# Antibody side chains at the surface of a DUF7793 protein

The starting design is an antibody Fv set against a largely helical patch of a DUF7793 domain-containing protein from Flavobacteriales.

Target sequence: MIKRELYSASITFDSNQILLVTFKDKVDVDLVEMIKLVDVSLEIVNNTPFYLIVDARNILGNINHEARDYITKHEAYSKLNIAQAIIVNNMPIKILANFYIKFYAQPNPVRMFSDFEEGREWLMSQ

Starting design: VH: QVQLQQSGAELVRAGSSVKMSCKASGYISKDEYINWVKQRPGQGLEWIGYIDLGNGETSYNEKFKGKTTLTVDRSSSTAYMQLRSLTSEDAAVYFCARYIAIDPDDDDDEYMSWGQGTTLTVSS VL: DIQMTQTTSSLSASLGDRVTISCRASQDIDKILNWYQQKPDGTVKLLIYYADNLQSGVPSRFSGSGSGTDYSLTISNLEHEDIATYFCQQVLALPLTFGGGTKLEIK

This is the structural model for those sequences.
Amino acid sequence: MIKRELYSASITFDSNQILLVTFKDKVDVDLVEMIKLVDVSLEIVNNTPFYLIVDARNILGNINHEARDYITKHEAYSKLNIAQAIIVNNMPIKILANFYIKFYAQPNPVRMFSDFEEGREWLMSQ
Amino acid sequence: QVQLQQSGAELVRAGSSVKMSCKASGYISKDEYINWVKQRPGQGLEWIGYIDLGNGETSYNEKFKGKTTLTVDRSSSTAYMQLRSLTSEDAAVYFCARYIAIDPDDDDDEYMSWGQGTTLTVSS
Amino acid sequence: DIQMTQTTSSLSASLGDRVTISCRASQDIDKILNWYQQKPDGTVKLLIYYADNLQSGVPSRFSGSGSGTDYSLTISNLEHEDIATYFCQQVLALPLTFGGGTKLEIK
Repeated sequence: MIKRELYSASITFDSNQILLVTFKDKVDVDLVEMIKLVDVSLEIVNNTPFYLIVDARNILGNINHEARDYITKHEAYSKLNIAQAIIVNNMPIKILANFYIKFYAQPNPVRMFSDFEEGREWLMSQ
Repeated sequence: QVQLQQSGAELVRAGSSVKMSCKASGYISKDEYINWVKQRPGQGLEWIGYIDLGNGETSYNEKFKGKTTLTVDRSSSTAYMQLRSLTSEDAAVYFCARYIAIDPDDDDDEYMSWGQGTTLTVSS
Repeated sequence: DIQMTQTTSSLSASLGDRVTISCRASQDIDKILNWYQQKPDGTVKLLIYYADNLQSGVPSRFSGSGSGTDYSLTISNLEHEDIATYFCQQVLALPLTFGGGTKLEIK
């Protein structure tokens, strides 16, 4: 298991090819931070396809529109990502994630969960 | 179709507390939130906070922390809002509003609905 | 906190008119915005969600538009039942915040 710590999140990659991004409490994610998050993630996975878990249960800040646009349009990241589970239990973030999933084209399967283990189990079935 | 039924108008003495209810009926999913909104006469709308109808977790507007307590009775799908230490500034209409997570696979999505409002009058 | 501004507090129009109500956010809210109608009897309902999606059961003469910080609600072919106050609300960040409202009257 490989681990990295950033300002906004901890990132791990394990032997099941699960890339886990765990967002920290009370941080805002801007474009500069998202670029770092993507660069570190791509370094860790080293061209290995990955299942993505985004644990956003602790986030109270925003991921601003520039950051969201950057990751959505990132071709190398999208090509390696097999599927994504988003873990949220906060109303505004859950609403944002649902609008993102409903109204933007997704090249890979994406689902939202309130329970981490439910999300991981769904992800491993993909 | 979910409907929200709020408790009746209240006339309460300054300095005391009041507890009002918001009952959700119809088909209820696990990802539902009851929000509370204050409207004073001739003024706009203020968000008070929300409660997760399924697990009772809350989030409050900082302005209303200390003034309000949100609770839920899961068995009856009823949310409650208690206001304490009432003053004339608390006299208002209070709405509950249901927000749900939109299911991307459901074409008949009902994103949110409002209760009819509960009028609170505060006497000195 | 994200401030929502509706600079027009009241608006008067004739039956059949096309009316546009504006709402401005203090920062980019990425279309995470709702429009509500409050009738004179005090009842409130959702008209538009995610800036431009019509809620089921709302007449098609209502439409929403905008992105970033600038949003609009348009009512085409104004009817008597459209007498109401219209509020925008951002749902991107806590605390959730509303515009001050625009009261629509029929001449």

All structures and outcomes here come from computer prediction, not from measurement. Antibody residues are marked HC (heavy chain) or LC (light chain) and numbered sequentially along each chain; unmarked residues belong to the target.

HC Y33, HC N35, HC Y50 and HC Y99 gather around target M91, whose backbone forms a hydrogen bond with HC Y50. Nearby, K94 makes a salt bridge with HC D31 and a hydrogen bond with HC Y33. CDR-H3 follows the target helix from K94 to K102. The light chain covers P92, L96, F99, F103 and Y104 with aliphatic and aromatic side chains, and LC D30 pairs with R68. Each mutant is built on and compared with the baseline, the best design so far.

1. HC Y33→R/HC A101→L makes the modelled interface deteriorate sharply. In the baseline, the CDR-H1 tyrosine lies against M91 and bonds to K94, which the CDR-H3 alanine also touches. The mutant cannot be placed reliably. Arginine may repel K94, or leucine may crowd it, but the two effects cannot be separated.

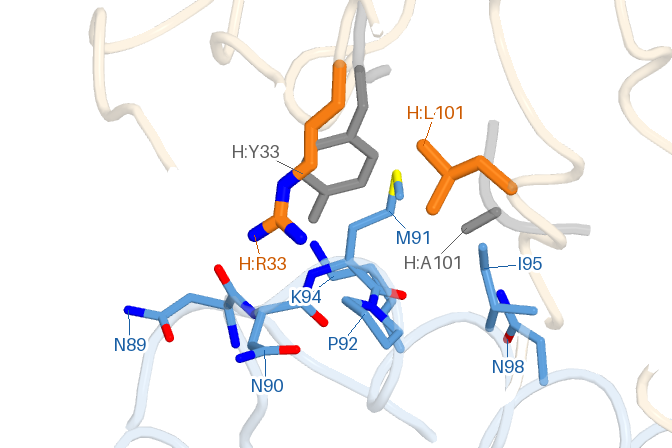
HC Y33→R/HC A101→L overlaid on the baseline pose near M91 and K94, with old side chains gray, new ones orange and target residues blue. These views use one predicted model apiece and draw its polar contacts as dashes; the text counts only contacts that most of the models share.

2. LC D28→S leaves predicted binding about the same. This CDR-L1 aspartate only grazes H65, and serine makes no lasting contact, as suits a peripheral position. The baseline stands.

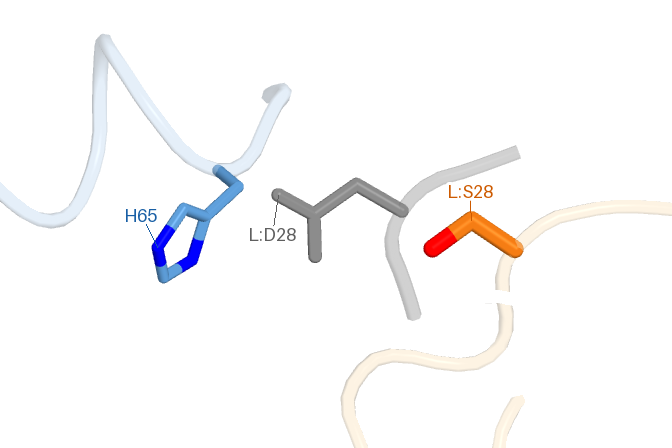
LC D28→S beside target H65.

3. With HC I102→V/LC N53→V, the modelled interface is about as good as before. The CDR-H3 valine keeps the backbone hydrogen bond to N98 but gives up isoleucine's packing against F99 and K102. In CDR-L2, valine loses asparagine's contact with F103. These side-chain contacts appear dispensable, and neither change is kept.

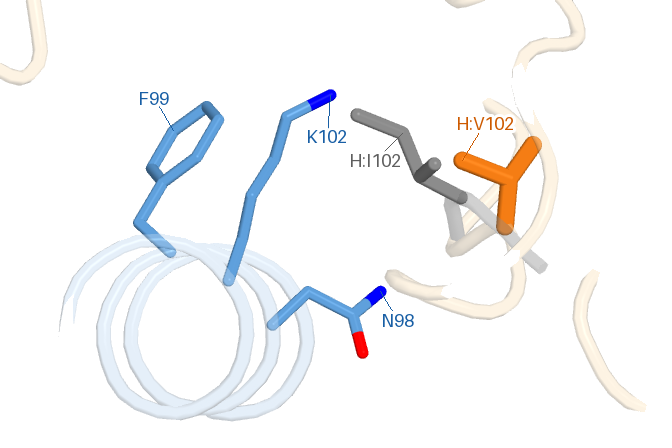
HC I102→V with target N98, F99 and K102.

4. HC A101→I/HC I102→F is predicted to bind much like the baseline. HC I101 reaches beyond K94 to I95 and N98, while HC F102 keeps the backbone bond and rests on N98 instead of F99 and K102. This stretch of CDR-H3 evidently accepts more bulk without net benefit, so the baseline stays.

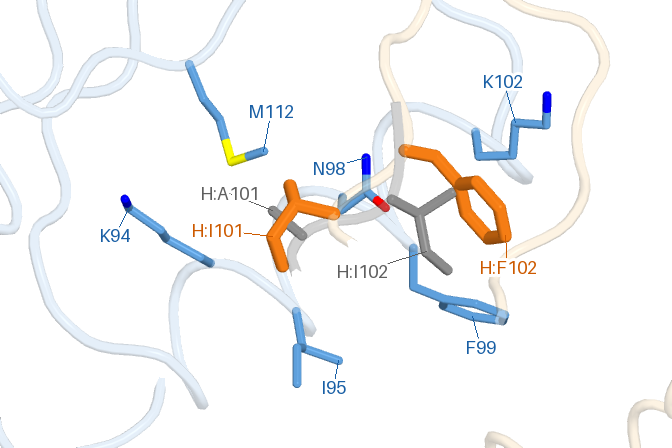
HC A101→I/HC I102→F among target K94, I95, N98, F99 and K102.

5. LC V91→N/LC L94→K is less likely to bind, by the model, and is set aside. The CDR-L3 contacts hardly differ: asparagine brushes P92 and I95 as valine does, along with M91, and lysine replaces leucine against P92. A plausible cost is that polar groups now face nonpolar side chains, which cannot replace their hydrogen bonds to water.

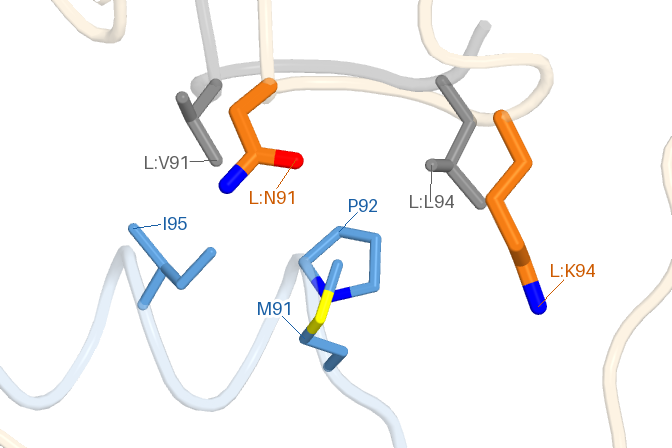
LC V91→N/LC L94→K facing target M91, P92 and I95.

6. LC D30→G/LC N53→Q improves the modelled interface. In CDR-L1, the salt bridge to R68 gives way to a hydrogen bond from the glycine backbone, while the CDR-L2 glutamine maintains contact with F103. Hydrogen bonds also appear between the LC D28 backbone and N62, and between LC Y50 and R68. Small, flexible glycine may let the loop settle closer, although neither change is tested alone. Both enter the baseline.

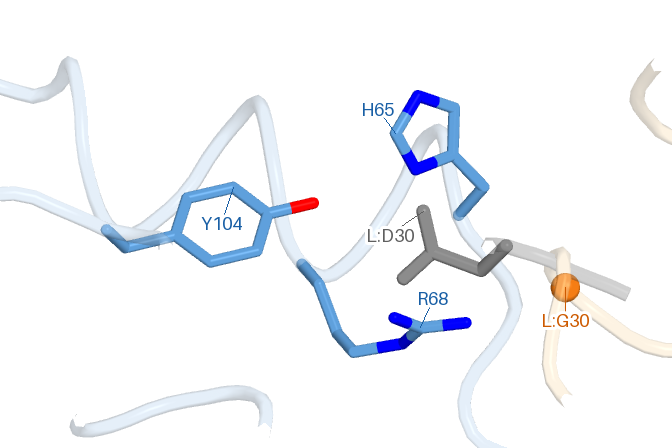
LC D30→G with target H65, R68 and Y104.

7. HC Y111→H/LC L92→V makes no appreciable difference to predicted binding. The CDR-H3 histidine loses tyrosine's packing on I95 and F99, and the CDR-L3 valine trades leucine's contact with N62 for glancing ones with G61 and P92. New contacts, including LC K31 with F99 and LC Y50 with I95, may compensate. The baseline is retained.

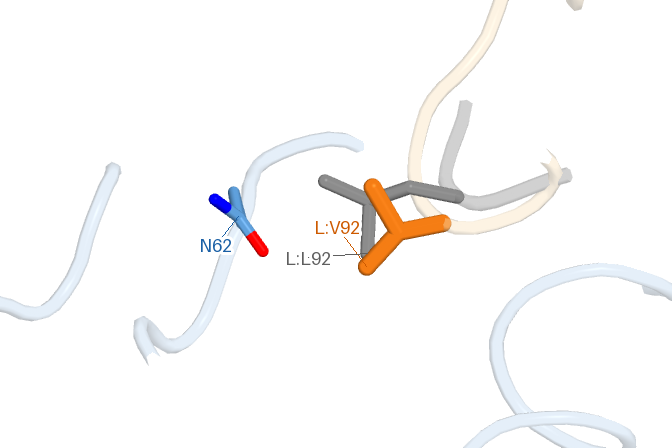
LC L92→V next to target N62.

8. HC D31→K/HC Y50→R is predicted to bind far more weakly and is discarded. It removes both the CDR-H1 carboxylate that pairs with K94 and the CDR-H2 tyrosine that holds M91. No dependable pose emerges, so the new contacts are unknown. Added positive charge near K94 and a lost grip on M91 are both reasonable explanations.

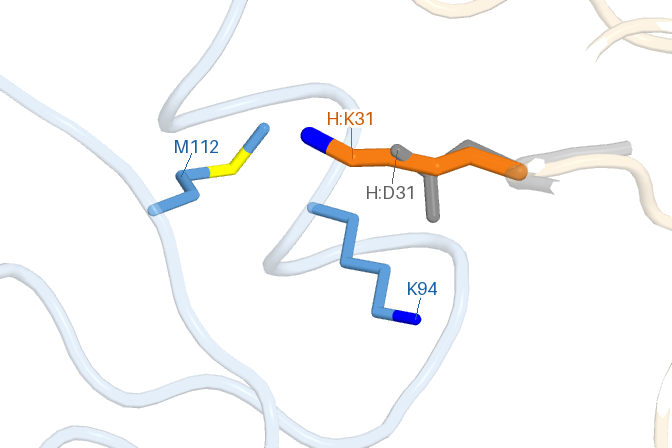
HC D31→K superimposed on the baseline pose, with target K94 and M112.

9. LC A93→R is predicted to bind more tightly. The CDR-L3 alanine has no stable contact, whereas the long arginine side chain reaches target D28 and forms a salt bridge. Neighbouring LC L92 also gains packing against L96. The gain belongs to this single change, probably through the new charge pair, and LC R93 joins the baseline.

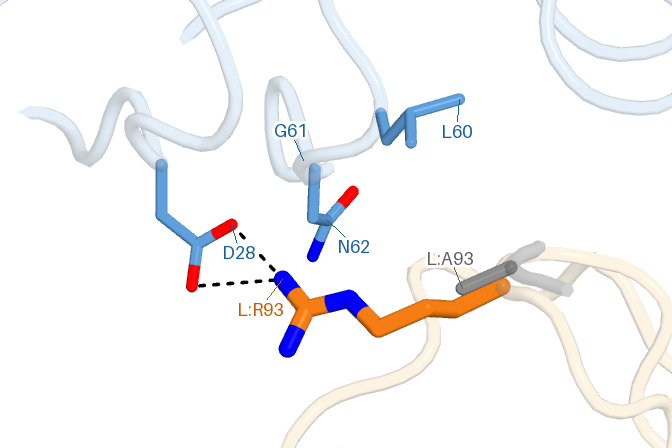
LC A93→R with target D28, L60, G61 and N62.

10. With LC G30→A/LC Y50→V, the modelled interface deteriorates. Alanine lacks glycine's backbone bond to R68 and only skims the surface. In CDR-L2, valine still meets F99 but loses tyrosine's packing on F103 and hydrogen bond to Y104. Either change could be responsible, and new CDR-H3 backbone bonds to K102 do not make up the difference. Neither is kept.

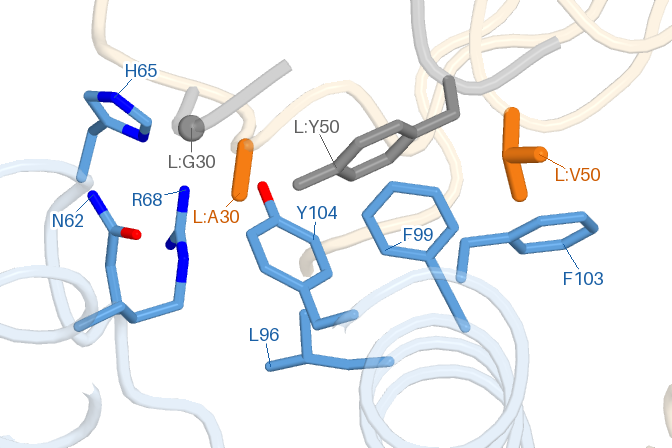
LC G30→A/LC Y50→V near target R68, F99, F103 and Y104.

11. HC Y111→F is about as likely to bind as the baseline, by the model. Phenylalanine lies against I95 and F99 just as tyrosine does, suggesting that the hydroxyl contributes little. The baseline keeps tyrosine.

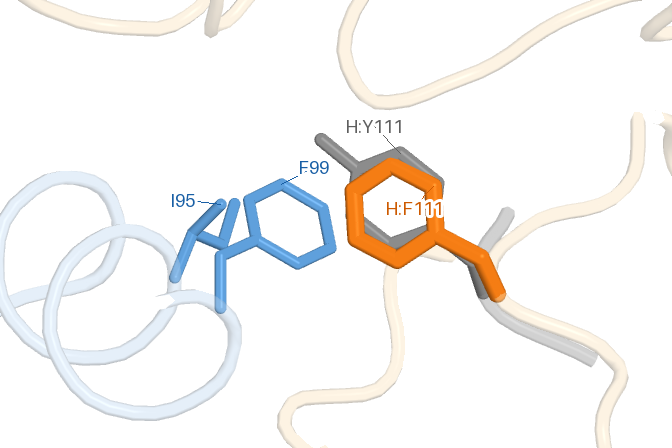
HC Y111→F against target I95 and F99.

12. After LC V91→L, the modelled interface holds level. The longer CDR-L3 side chain turns a light touch on I95 into firm packing, and HC K30 gains a salt bridge to E118. However, HC Y111 leaves I95 and the LC D28 backbone loses its bond to N62. Gains and losses seem to cancel, and valine stays.

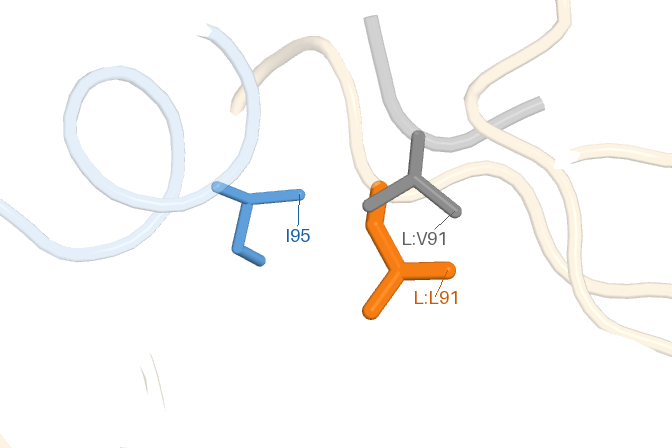
LC V91→L beside target I95.

13. HC Y111→R/LC R93→A leaves predicted binding essentially unchanged. The salt bridge to target D28 disappears, and HC R111 merely grazes N98 instead of covering I95 and F99. The antibody also shifts, bringing HC D103 into a salt bridge with K102 and HC I102 onto M112. This rearrangement may offset the losses, so the value of LC R93 probably depends on context. The baseline stands.

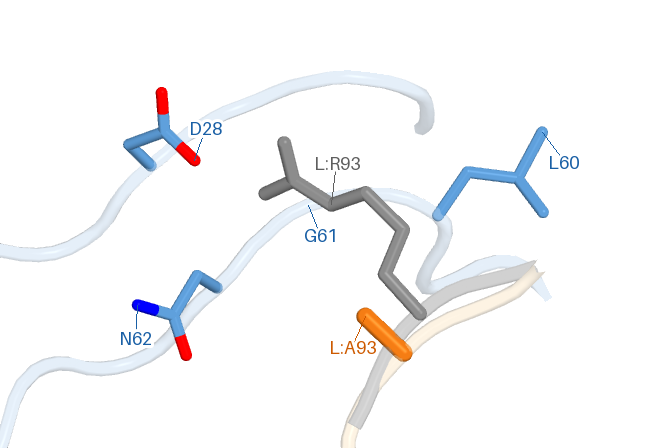
LC R93→A with target D28, L60, G61 and N62.

14. HC P104→V/HC E110→Q is more likely to bind, by the model. Proline's packing on I101 and K102 is lost, and valine has no steady contact; nor does either residue at HC position 110. The contacts therefore do not explain the gain, though removing a rigid proline or a charge might alter the shape of CDR-H3. Both changes are carried into the baseline.

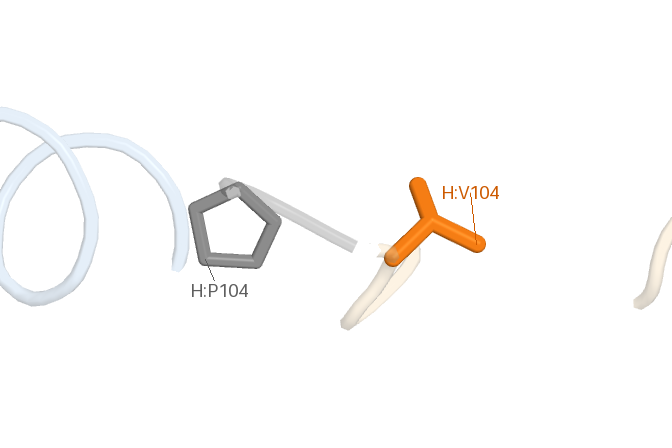
HC P104→V, with the earlier antibody laid onto the new pose and no target residue near enough to draw.

15. HC Y50→W/LC I32→V causes the modelled interface to deteriorate greatly, and is dropped. Tryptophan touches N90 and M91 but loses tyrosine's bond to the M91 backbone and its packing on P92. The shorter CDR-L1 valine scarcely reaches L96 and leaves F99, while LC L92 also parts from L96. Both sites may need a close fit, but their shares of the loss are unknown.

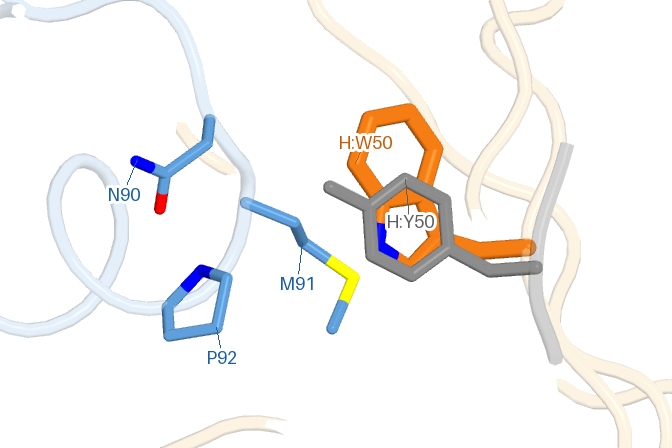
HC Y50→W with target N90, M91 and P92.

16. HC Y50→I/LC R93→K is much less likely to bind, by the model. Its pose is too uncertain to read. Isoleucine has no hydroxyl to offer the M91 backbone, whereas lysine at least preserves the charge that pairs with target D28. Chemistry thus points toward the lost tyrosine, without proving it. The baseline is unchanged.

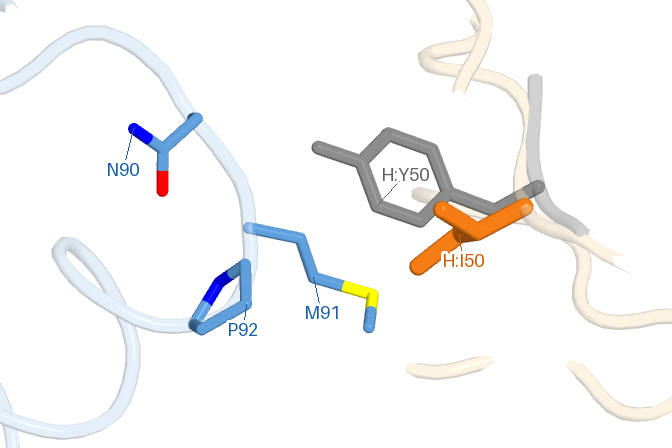
HC Y50→I overlaid on the baseline pose beside target N90, M91 and P92.

17. HC Y33→V/HC Y111→F is predicted to bind more weakly and is not kept. Valine still touches M91 but releases K94, which also loses HC D31 and HC A101 and pairs with HC D52 instead. Phenylalanine packs against I95 and F99. Because HC Y111→F alone is neutral on an earlier baseline, the loss of HC Y33 is the likelier cause.

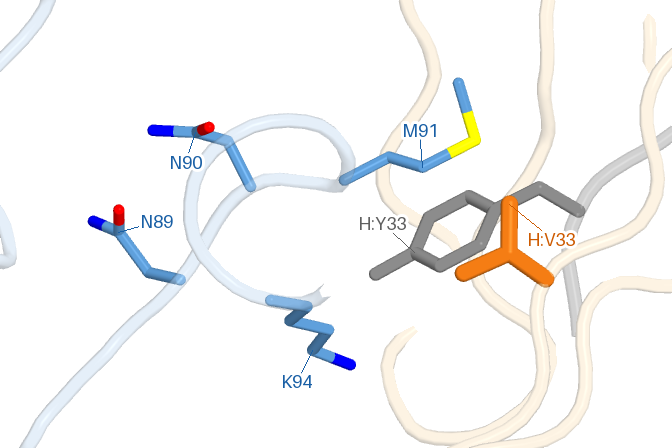
HC Y33→V with target N89, N90, M91 and K94.

The best design is mutant 14, which carries LC D30→G/LC N53→Q/LC A93→R/HC P104→V/HC E110→Q. Its interface is confidently predicted and, by the model, far better than that of the starting design.

Final design: VH: QVQLQQSGAELVRAGSSVKMSCKASGYISKDEYINWVKQRPGQGLEWIGYIDLGNGETSYNEKFKGKTTLTVDRSSSTAYMQLRSLTSEDAAVYFCARYIAIDVDDDDDQYMSWGQGTTLTVSS VL: DIQMTQTTSSLSASLGDRVTISCRASQDIGKILNWYQQKPDGTVKLLIYYADQLQSGVPSRFSGSGSGTDYSLTISNLEHEDIATYFCQQVLRLPLTFGGGTKLEIK

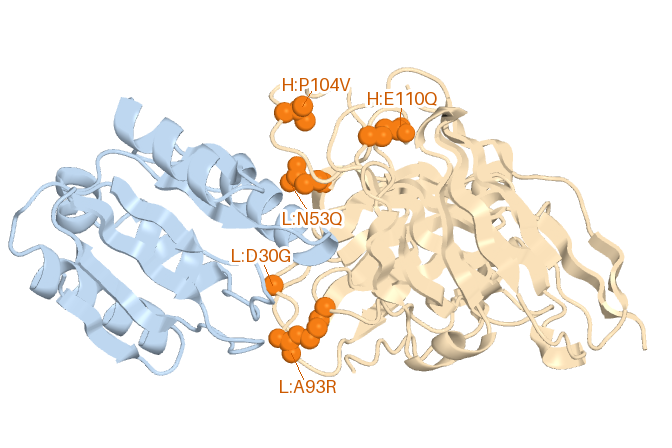
The whole final complex, with the target pale blue, the antibody pale orange and side chains that differ from the start as orange spheres.

The predictions favor a binder that holds M91 and K94 with tyrosines at HC 33 and HC 50, each supplying both a ring and a hydrogen bond, and with an acidic residue at HC 31. They also favor nonpolar cover for P92, L96, F99 and F103, provided here by LC L94, LC I32, LC Y49 and LC Y50. Most of this evidence comes from paired changes, so it supports these groups more firmly than any one member.

At the rim, the model prefers arginine at LC 93 facing target D28, and glycine at LC 30 near R68 together with glutamine at LC 53. It also prefers HC V104 with HC Q110, although neither makes a steady contact. HC 101, HC 102 and HC 111 accept several side chains without gain. The changes to avoid, by the same predictions, are positive charge near K94, polar side chains against P92 and I95, smaller residues over L96 and F103, and replacement of either HC Y33 or HC Y50.